Student: The target is a DUF309 domain-containing protein from Sulfitobacter.

Target sequence: MPPYAYVPGQNARHPEDWFDQIKGSVTSGMSASALAQTQAFQAGLAYLKAGYFWECHEVLEAVWLQTPQETPEREMVQAFIQLANAQLKVRMNRPKAARRLCGIVQDHLQHLSGKGAILGQRPEDVQMILDEVRITLQ

Starting antibody Fv: VH: QVQLQQSGAELMKPGASVKISCKSTGYLRPGTRMEWIKQRPGHGLEWIGEIRAGDGLTNYNEKFKGKATFTADTSSNTAYMQLSSLTFEDSAVYYCARGEYLPGSYLMDYWGQGTSVTVSS VL: DIVMTQSPSSLSASLGGRVTITCKASQDILHQVGWYQHRPGKGPRLLIHYASNLQPGIPSRFSGGGSGRDYSFNISNLEPEDIATYYCLQSNDLFTFGGGTKLEIK

In silico complex, binder last:
């Protein structure tokens, strides 16, 4: 865990290389199963749960870059990244941006509907997190 | 490869309304957002707002609320922007663009050719 | 709204040369910047997203970088087809374009 959650405009950025080792767990050519087991993916999920939203985005971007285009895996990682971004906007007191990002996450989850678990994650569980964020934006 | 074809140039009088069309050659997923952008002569690009294809949900730049109105017809893969109560400040080239998720960001990946609107008395 | 201050407003450079265009955001935009090429008579074309990621089919002589509030865009080995106006776009909080940079090749 980083020593604090970075929130732009409220505290200092982490050193630029802080996440390099975690991101380095992702290499080209990895299968969906291998991507799900990377330190980057697991840290990203843990960061999201713990409220480290910027950090979640940083590490999951490395995973996203190695997902094949037009796959459920790519769209699931996109959904997590944008869900982290939406929650970051809530902390930055930017409710318009947060609502728009929630809409984008919702679109991803609707497209993933009925596909089962993707990278070990169920769209229904992500939907529950999204619903809680949207309630805070009312 | 998606292409966006916009309607032709419009010569309008002050106080009138104009409706610009943007037709996509490819299928528009219900979650796809069509973005609208203004460029006045000698000026840069300015985002007007967006419409989500599937349900018509809109999001407007505050500057353009009351000026621009978006609609969409998913059966024809066409989005529309209406500009009301035209003034000389509305003389511009207007673009549509497809909003798309790209790594870490949401940007406009394909753009229409532009529609020139000239407001002249 | 996030303001994007793009510099310079115009450039003139030689074929085969290199140019740099900068955008400064009014606040941290977290790499959420795209770079667009706008040739006369055509719609803009997306070249780079997320500060440094080239779009498919864009030549590697185009590049981008930066972080926080400060971003840059570079064209090396300038070619005649690079005559265009270039814009940055932030997508961190809705959308704001930079003022544009008109590139001419002498």
């Amino acid at each position: 865990m980083p020593p604090y959650a970075y929130v732009p405009g409220q505290n200092a950025r982490h050193p630029e290389d802080w996440f390099d080792q975690i991101k380095g767990s992702v290499t080209s050519g990895m299968s969906a199963s291998a991507l799900a087991q990377t330190q980057a993916f697991q840290a990203g999920l843990a960061y999201l749960k713990a409220g480290y939203f910027w950090e979640c985005h940083e590490v999951l971007e490395a995973v996203w870059l190695q997902t094949p285009q037009e796959t459920p895996e790519r769209e699931m990682v996109q959904a997590f990244i944008q869900l982290a971004n939406a929650q970051l906007k809530v902390r930055m007191n930017r409710p318009k941006a947060a609502r728009r990002l929630c809409g984008i996450v919702q679109d991803h989850l609707q497209h993933l509907s009925g596909k089962g678990a993707i990278l070990g994650q169920r769209p229904e569980d992500v939907q529950m997190i999204l619903d809680e964020v949207r309630i805070t934006l009312q | 490869q998606v292409q966006l074809q916009q309607s032709g140039a419009e010569l309008m009088k002050p106080g009138a309304s104009v409706k610009i069309s943007c037709k996509s050659t490819g299928y528009l997923r219900p979650g796809t957002r069509m973005e609208w952008i203004k460029q006045r002569p000698g000026h840069g690009l300015e985002w007007i707002g967006e419409i989500r294809a599937g349900d018509g949900l809109t999001n407007y730049n505050e500057k353009f609320k009351g000026k621009a109105t978006f609609t969409a017809d998913t059966s024809s893969n066409t989005a529309y922007m209406q500009l009301s109560s035209l003034t000389f400040e509305d003389s511009a080239v207007y673009y549509c663009a497809r909003g798309e998720y790209l790594p870490g960001s949401y940007l406009m990946d394909y753009w229409g050719q532009g529609t020139s609107v000239t407001v002249s008395s | 709204d996030i303001v994007m201050t793009q510099s310079p407003s115009s450039l003139s450079a030689s074929l085969g040369g290199r140019v740099t265009i900068t955008c400064k955001a009014s606040q941290d935009i977290l790499h959420q910047v795209g770079w667009y090429q706008h040739r006369p008579g055509k719609g803009p074309r997306l070249l780079i997203h997320y500060a440094s990621n080239l779009q498919p089919g864009i030549p590697s002589r185009f590049s981008g970088g930066g972080s926080g509030r400060d971003y840059s865009f570079n064209i090396s080995n300038l070619e005649p087809e690079d005559i265009a106006t270039y814009y940055c776009l932030q997508s961190n909080d809705l959308f704001t374009f930079g003022g544009g940079t008109k590139l001419e090749i002498k």

Every structure and every verdict on binding here comes from prediction, not measurement.

With each chain numbered sequentially, what does heavy-chain Leu102Ile in CDR-H3 do?

Tutor: It is predicted to be tolerated, scoring about level with the start. Neither side chain makes steady contact with the target, which may explain the indifference. The parent sequence, our best so far, keeps leucine.

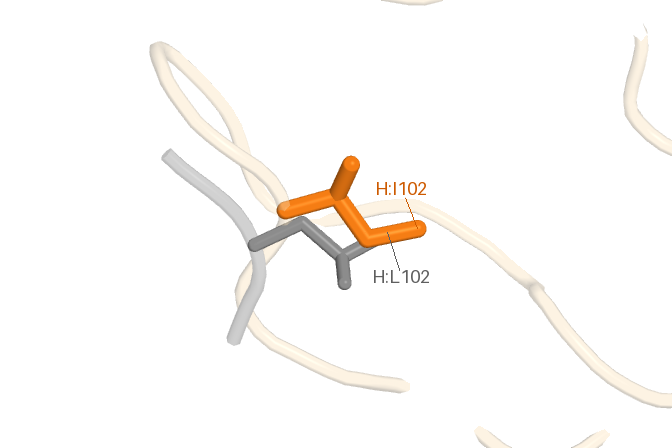
Heavy-chain Leu102Ile, with the old side chain gray and the new orange; target residues, otherwise blue, are too distant to appear. The close-ups each come from a single predicted structure, whose polar contacts are dashed; the discussion ignores those that don't recur across predictions.

Student: What about heavy-chain Arg29Trp in CDR-H1?

Tutor: It scores below the parent sequence. Arginine forms a salt bridge with target Glu75 and a hydrogen bond to His111. Losing that charge pairing may matter, but the tryptophan design cannot be placed reliably.

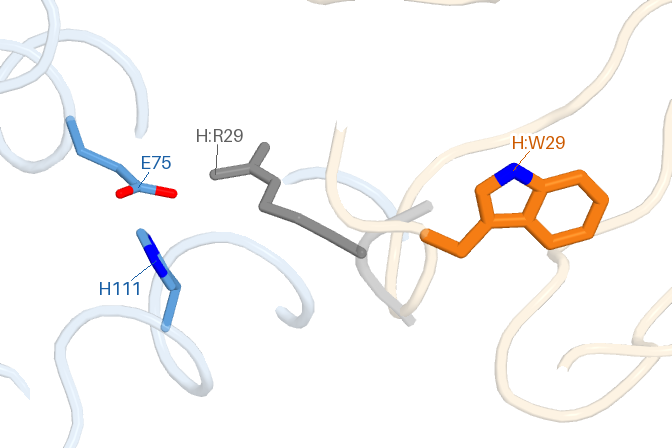
Heavy-chain Arg29Trp laid onto the earlier pose, beside target Glu75 and His111.

Student: And light-chain Tyr50Phe in CDR-L2?

Tutor: The modelled interface deteriorates sharply. Tyrosine rests against target His57 and Glu61, while phenylalanine yields no trustworthy pose. Only a hydroxyl is removed, suggesting that this polar patch prefers a polar partner.

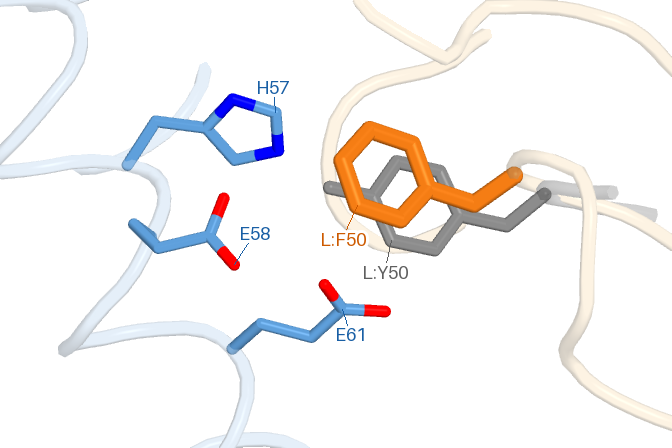
Light-chain Tyr50Phe near target His57, Glu58 and Glu61.

Student: How does light-chain Leu94Arg in CDR-L3 fare?

Tutor: It is far inferior by the score. Leucine only grazes target Arg100. Another positive charge there could be repelled, though the model cannot say where the new arginine settles.

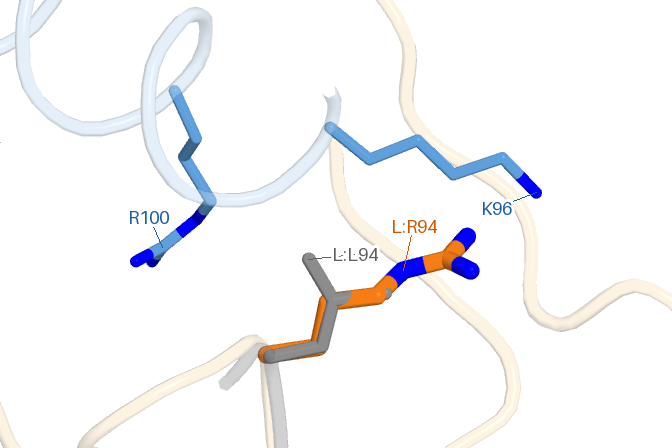
Light-chain Leu94Arg laid onto the earlier pose, with target Lys96 and Arg100.

Student: What happens with light-chain Asp28Asn in CDR-L1?

Tutor: It is predicted to be severely damaging. Aspartate hydrogen-bonds to target Tyr6 and forms a salt bridge with Arg13. With the similarly shaped but neutral asparagine, the placement becomes uncertain, so the charge probably matters.

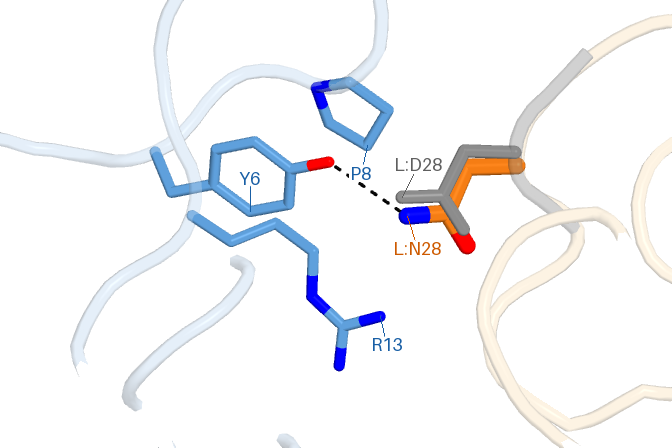
Light-chain Asp28Asn with target Tyr6, Pro8 and Arg13.

Student: Suppose light-chain Leu30Tyr in CDR-L1 comes together with light-chain Tyr50Glu?

Tutor: That design scores far below the parent sequence. Light-chain Leu30 normally lies against target Pro8 and Trp54, where tyrosine might be too bulky, and the new glutamate might repel target Glu61. No dependable pose emerges, and neither mutation can be blamed alone.

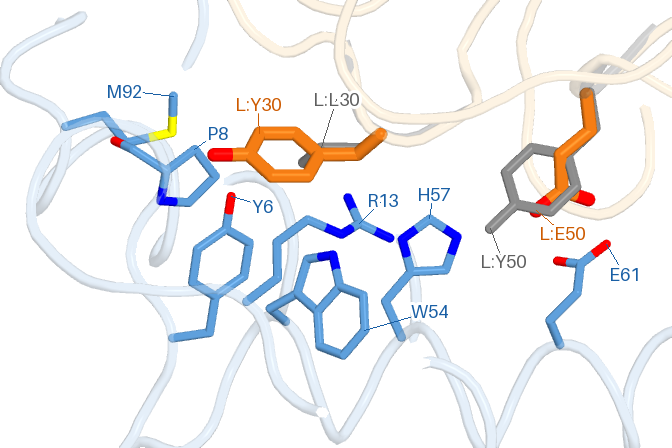
Light-chain Leu30Tyr and Tyr50Glu laid onto the earlier pose, near target Pro8, Trp54, His57 and Glu61.

Student: And light-chain Tyr50Asn?

Tutor: The modelled interface improves, and this becomes the parent sequence. Asparagine trades the ring's packing against target His57 and Glu61 for a hydrogen bond to Glu61. A hydrogen-bond donor seems to suit this acidic spot: tyrosine and asparagine have one, whereas phenylalanine and charged glutamate do not.

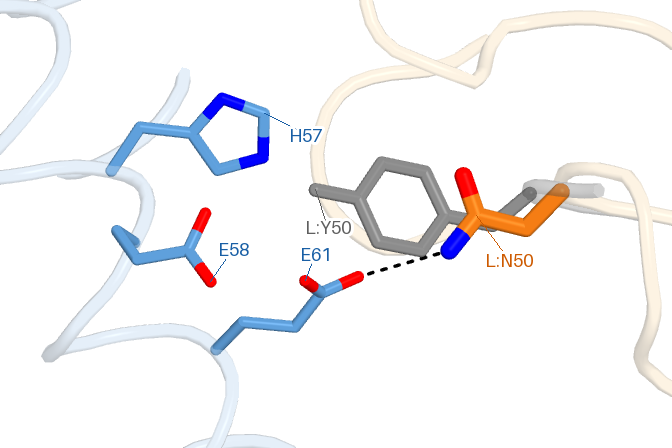
Light-chain Tyr50Asn near target His57, Glu58 and Glu61.

Student: What does heavy-chain Gly104Leu in CDR-H3 do on that background?

Tutor: It scores far lower. Glycine just brushes target His57, Ile81 and Asn85, while leucine presses against Glu61, Trp64 and Ile81. Despite the added packing, its bulk may crowd the loop or restrict the backbone.

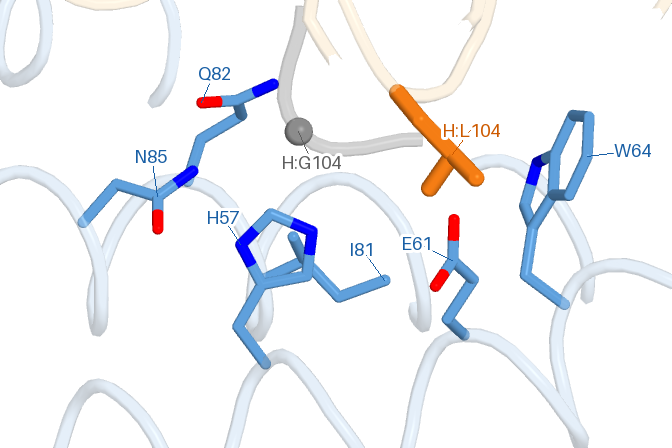
Heavy-chain Gly104Leu among target His57, Glu61, Trp64, Ile81 and Asn85.

Student: How about heavy-chain Arg52Met in CDR-H2?

Tutor: It is superior by the score and is carried forward. Arginine makes a salt bridge with target Asp107 and a hydrogen bond to the Gly103 backbone. Methionine gives up both and packs against target Ile104 and Asp107.

The pose shifts, bringing heavy-chain Pro30 against target Glu75 and His111, and letting the heavy-chain Gly31 backbone hydrogen-bond to target Asp107. A flexible, nonpolar side chain may let the antibody sit better along this helix.

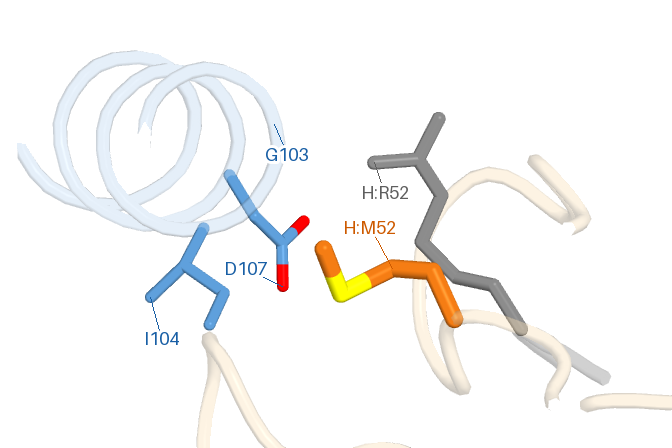
Heavy-chain Arg52Met with target Gly103, Ile104 and Asp107.

Student: What comes of heavy-chain Tyr101Thr in CDR-H3 plus light-chain Asn92Asp in CDR-L3?

Tutor: The pair is predicted to be advantageous, and both enter the parent sequence. Tyrosine hydrogen-bonds to target Glu61 and contacts Trp64, Gln78, Ile81 and Gln82. The smaller threonine sits against target Gln82 and Ile104, with its backbone bonded to Gln78. Nearby, heavy-chain Pro103 gains backbone hydrogen bonds to target His57 and Asn85.

The aspartate keeps a backbone bond to target Lys89 and turns hydrogen bonds with Lys89 and Arg94 into salt bridges. Both a roomier loop and matched charges could help, but their shares cannot be separated.

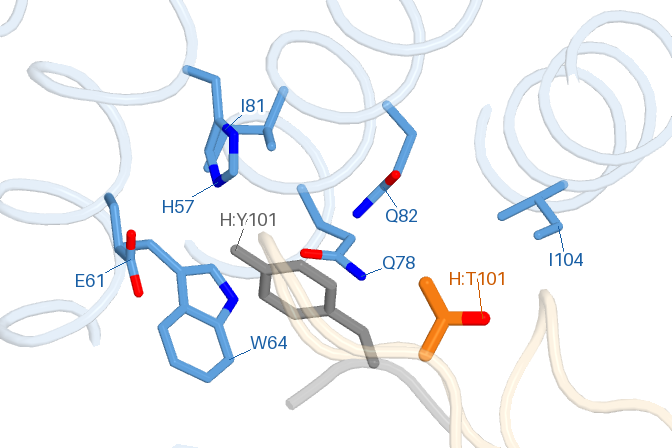
Heavy-chain Tyr101Thr among target Glu61, Trp64, Gln78, Gln82 and Ile104.

Student: What if heavy-chain Met52Arg now restores the original residue?

Tutor: The modelled interface deteriorates greatly. Arginine recovers its salt bridge with target Asp107 but lacks methionine's packing against Gly103 and Ile104. The pose moves, and heavy-chain Pro30 comes off target Asp107 and His108. Close fit appears to outweigh charge pairing here.

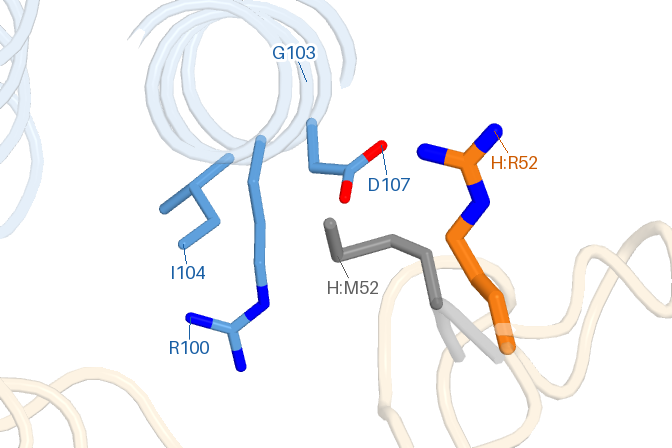
Heavy-chain Met52Arg with target Arg100, Gly103, Ile104 and Asp107.

Student: And heavy-chain Gly99Leu in CDR-H3 with light-chain His31Arg in CDR-L1?

Tutor: Together they score below the parent sequence. The glycine has no steady target contact, and leucine merely skims target Arg100. The histidine lightly touches target Arg13, while arginine finds no lasting partner. Heavy-chain Pro103 loses contacts with target His57 and Glu61, perhaps reflecting a disturbed loop, but this design cannot assign the cause.

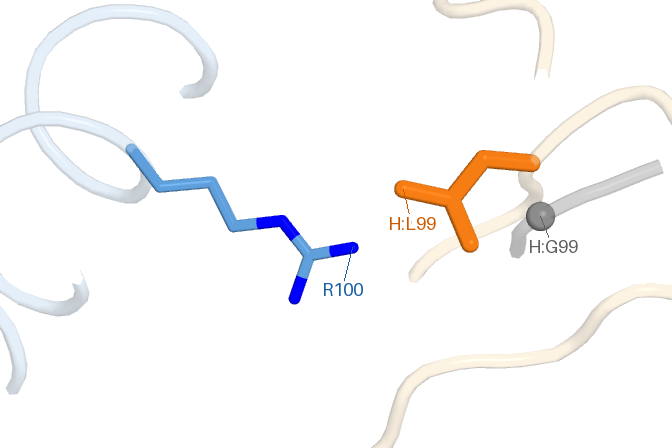
Heavy-chain Gly99Leu beside target Arg100.

Student: How do heavy-chain Glu50His in CDR-H2 and light-chain Phe95Leu in CDR-L3 fare together?

Tutor: They are predicted to be highly damaging. Glutamate forms a salt bridge with target Arg100, and phenylalanine lies against the same residue. Both replacements still touch it, but the negative charge and the phenyl ring are gone. Either loss could matter, since arginine pairs well with both.

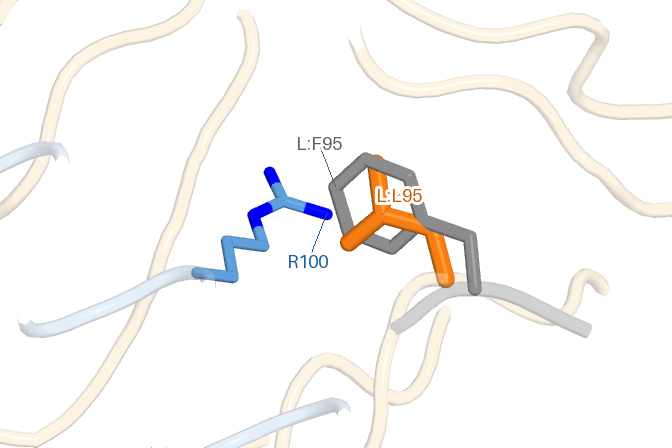
Light-chain Phe95Leu beside target Arg100.

Student: What does heavy-chain Gly104Leu do in the current parent sequence?

Tutor: This time the score is essentially unchanged, and glycine stays. Where glycine grazes target His57, leucine packs against His57 and Glu61, without its earlier contacts to Trp64 and Ile81. The smaller heavy-chain Thr101 may leave more room, although other residues have also changed since then.

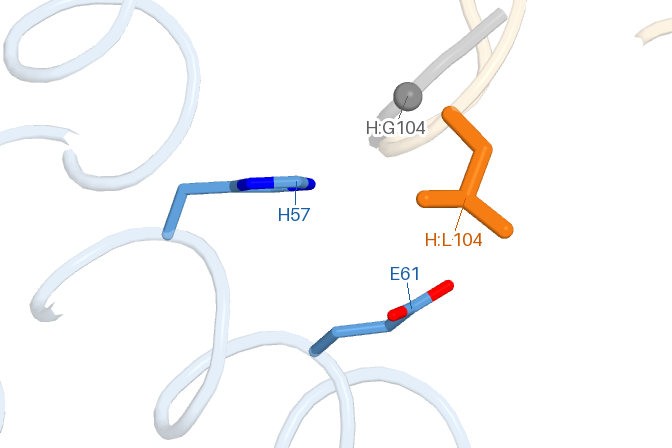
Heavy-chain Gly104Leu with target His57 and Glu61.

Student: And light-chain Leu94Tyr?

Tutor: It is much inferior by the score. Leucine now nestles against target Lys96 and Arg100, and tyrosine keeps only the Arg100 contact. Since arginine also scores poorly here, the position seems to prefer a compact hydrophobic side chain.

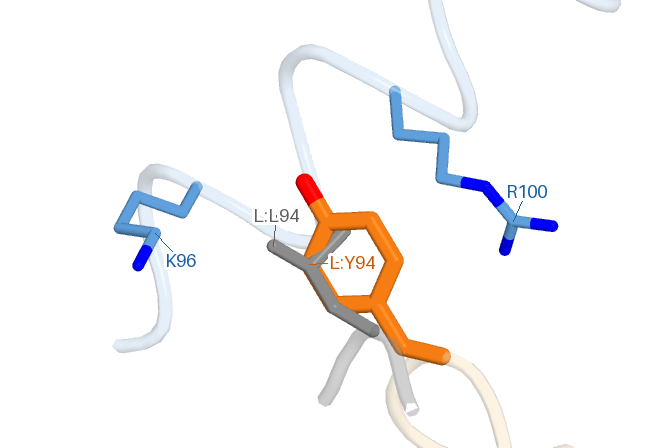
Light-chain Leu94Tyr with target Lys96 and Arg100.

Student: What about heavy-chain Gly31Ser in CDR-H1?

Tutor: The modelled interface deteriorates markedly. Glycine hydrogen-bonds to target Asp107 through its backbone. Serine also bonds to that residue and packs against it, but the pose shifts. Heavy-chain Arg29 loses its salt bridge with target Glu70, and heavy-chain Pro30 leaves target Asp107 and His108. Even a small side chain may unseat this loop.

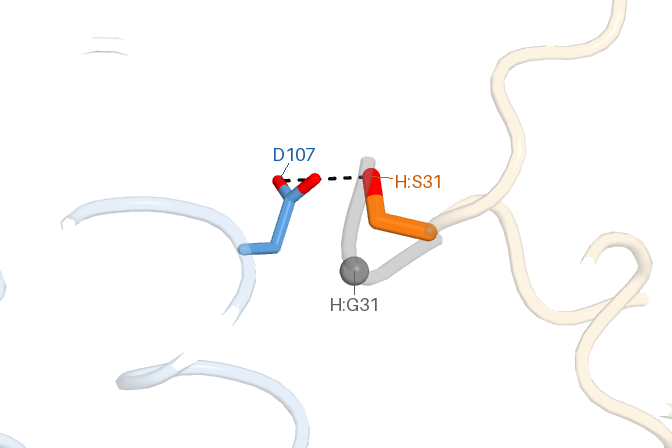
Heavy-chain Gly31Ser beside target Asp107, with the old binder laid onto the new pose.

Student: And light-chain His31Arg by itself?

Tutor: It is predicted to be tolerated, with no clear gain, so histidine stays. The faint contact with target Arg13 disappears, as do the backbone bonds from heavy-chain Pro103 to target His57 and Asn85, which therefore seem dispensable. The earlier paired decline probably involves heavy-chain Gly99Leu, alone or in combination.

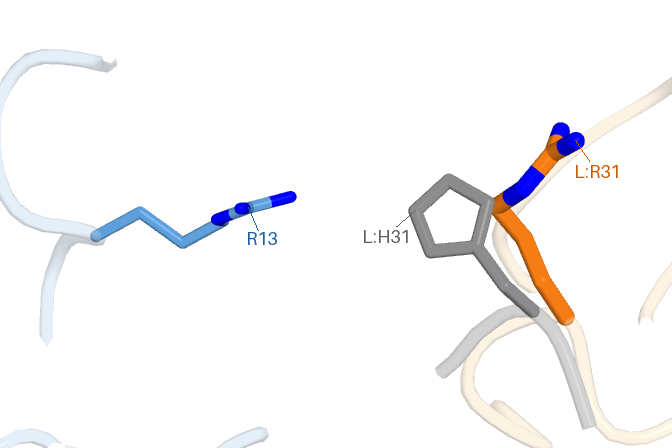
Light-chain His31Arg near target Arg13.

Student: Which design is best overall?

Tutor: The one carrying heavy-chain Arg52Met and Tyr101Thr with light-chain Tyr50Asn and Asn92Asp. It scores far above the start, and its interface is confidently predicted.

Its sequence is: VH: QVQLQQSGAELMKPGASVKISCKSTGYLRPGTRMEWIKQRPGHGLEWIGEIMAGDGLTNYNEKFKGKATFTADTSSNTAYMQLSSLTFEDSAVYYCARGETLPGSYLMDYWGQGTSVTVSS VL: DIVMTQSPSSLSASLGGRVTITCKASQDILHQVGWYQHRPGKGPRLLIHNASNLQPGIPSRFSGGGSGRDYSFNISNLEPEDIATYYCLQSDDLFTFGGGTKLEIK

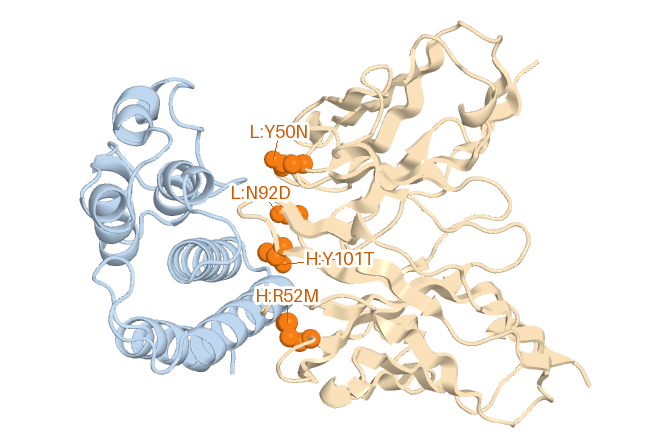
The final complex, with the target pale blue, the binder pale orange and side chains that differ from the start as orange spheres.

Student: So what does this target want from a binder?

Tutor: The predictions favor acidic partners for its basic residues: light-chain Asp92 for target Lys89 and Arg94, and heavy-chain Glu50, alongside aromatic light-chain Phe95, for target Arg100. They also favor a compact heavy-chain Thr101 near target Gln82 and Ile104. All of those preferences rest on paired mutations.

Single mutations point to nonpolar heavy-chain Met52 and tiny heavy-chain Gly31 along the helix bearing target Asp107, where heavy-chain Pro30 also packs. They support a small hydrogen-bond donor at light-chain position 50, leucine at light-chain 94 and, judging from the starting design, the charges of light-chain Asp28 and heavy-chain Arg29.

The predictions disfavor larger residues at light-chain 94, a purely nonpolar ring facing target Glu61, and new bonds to target Asp107 that come at the expense of the surrounding packing.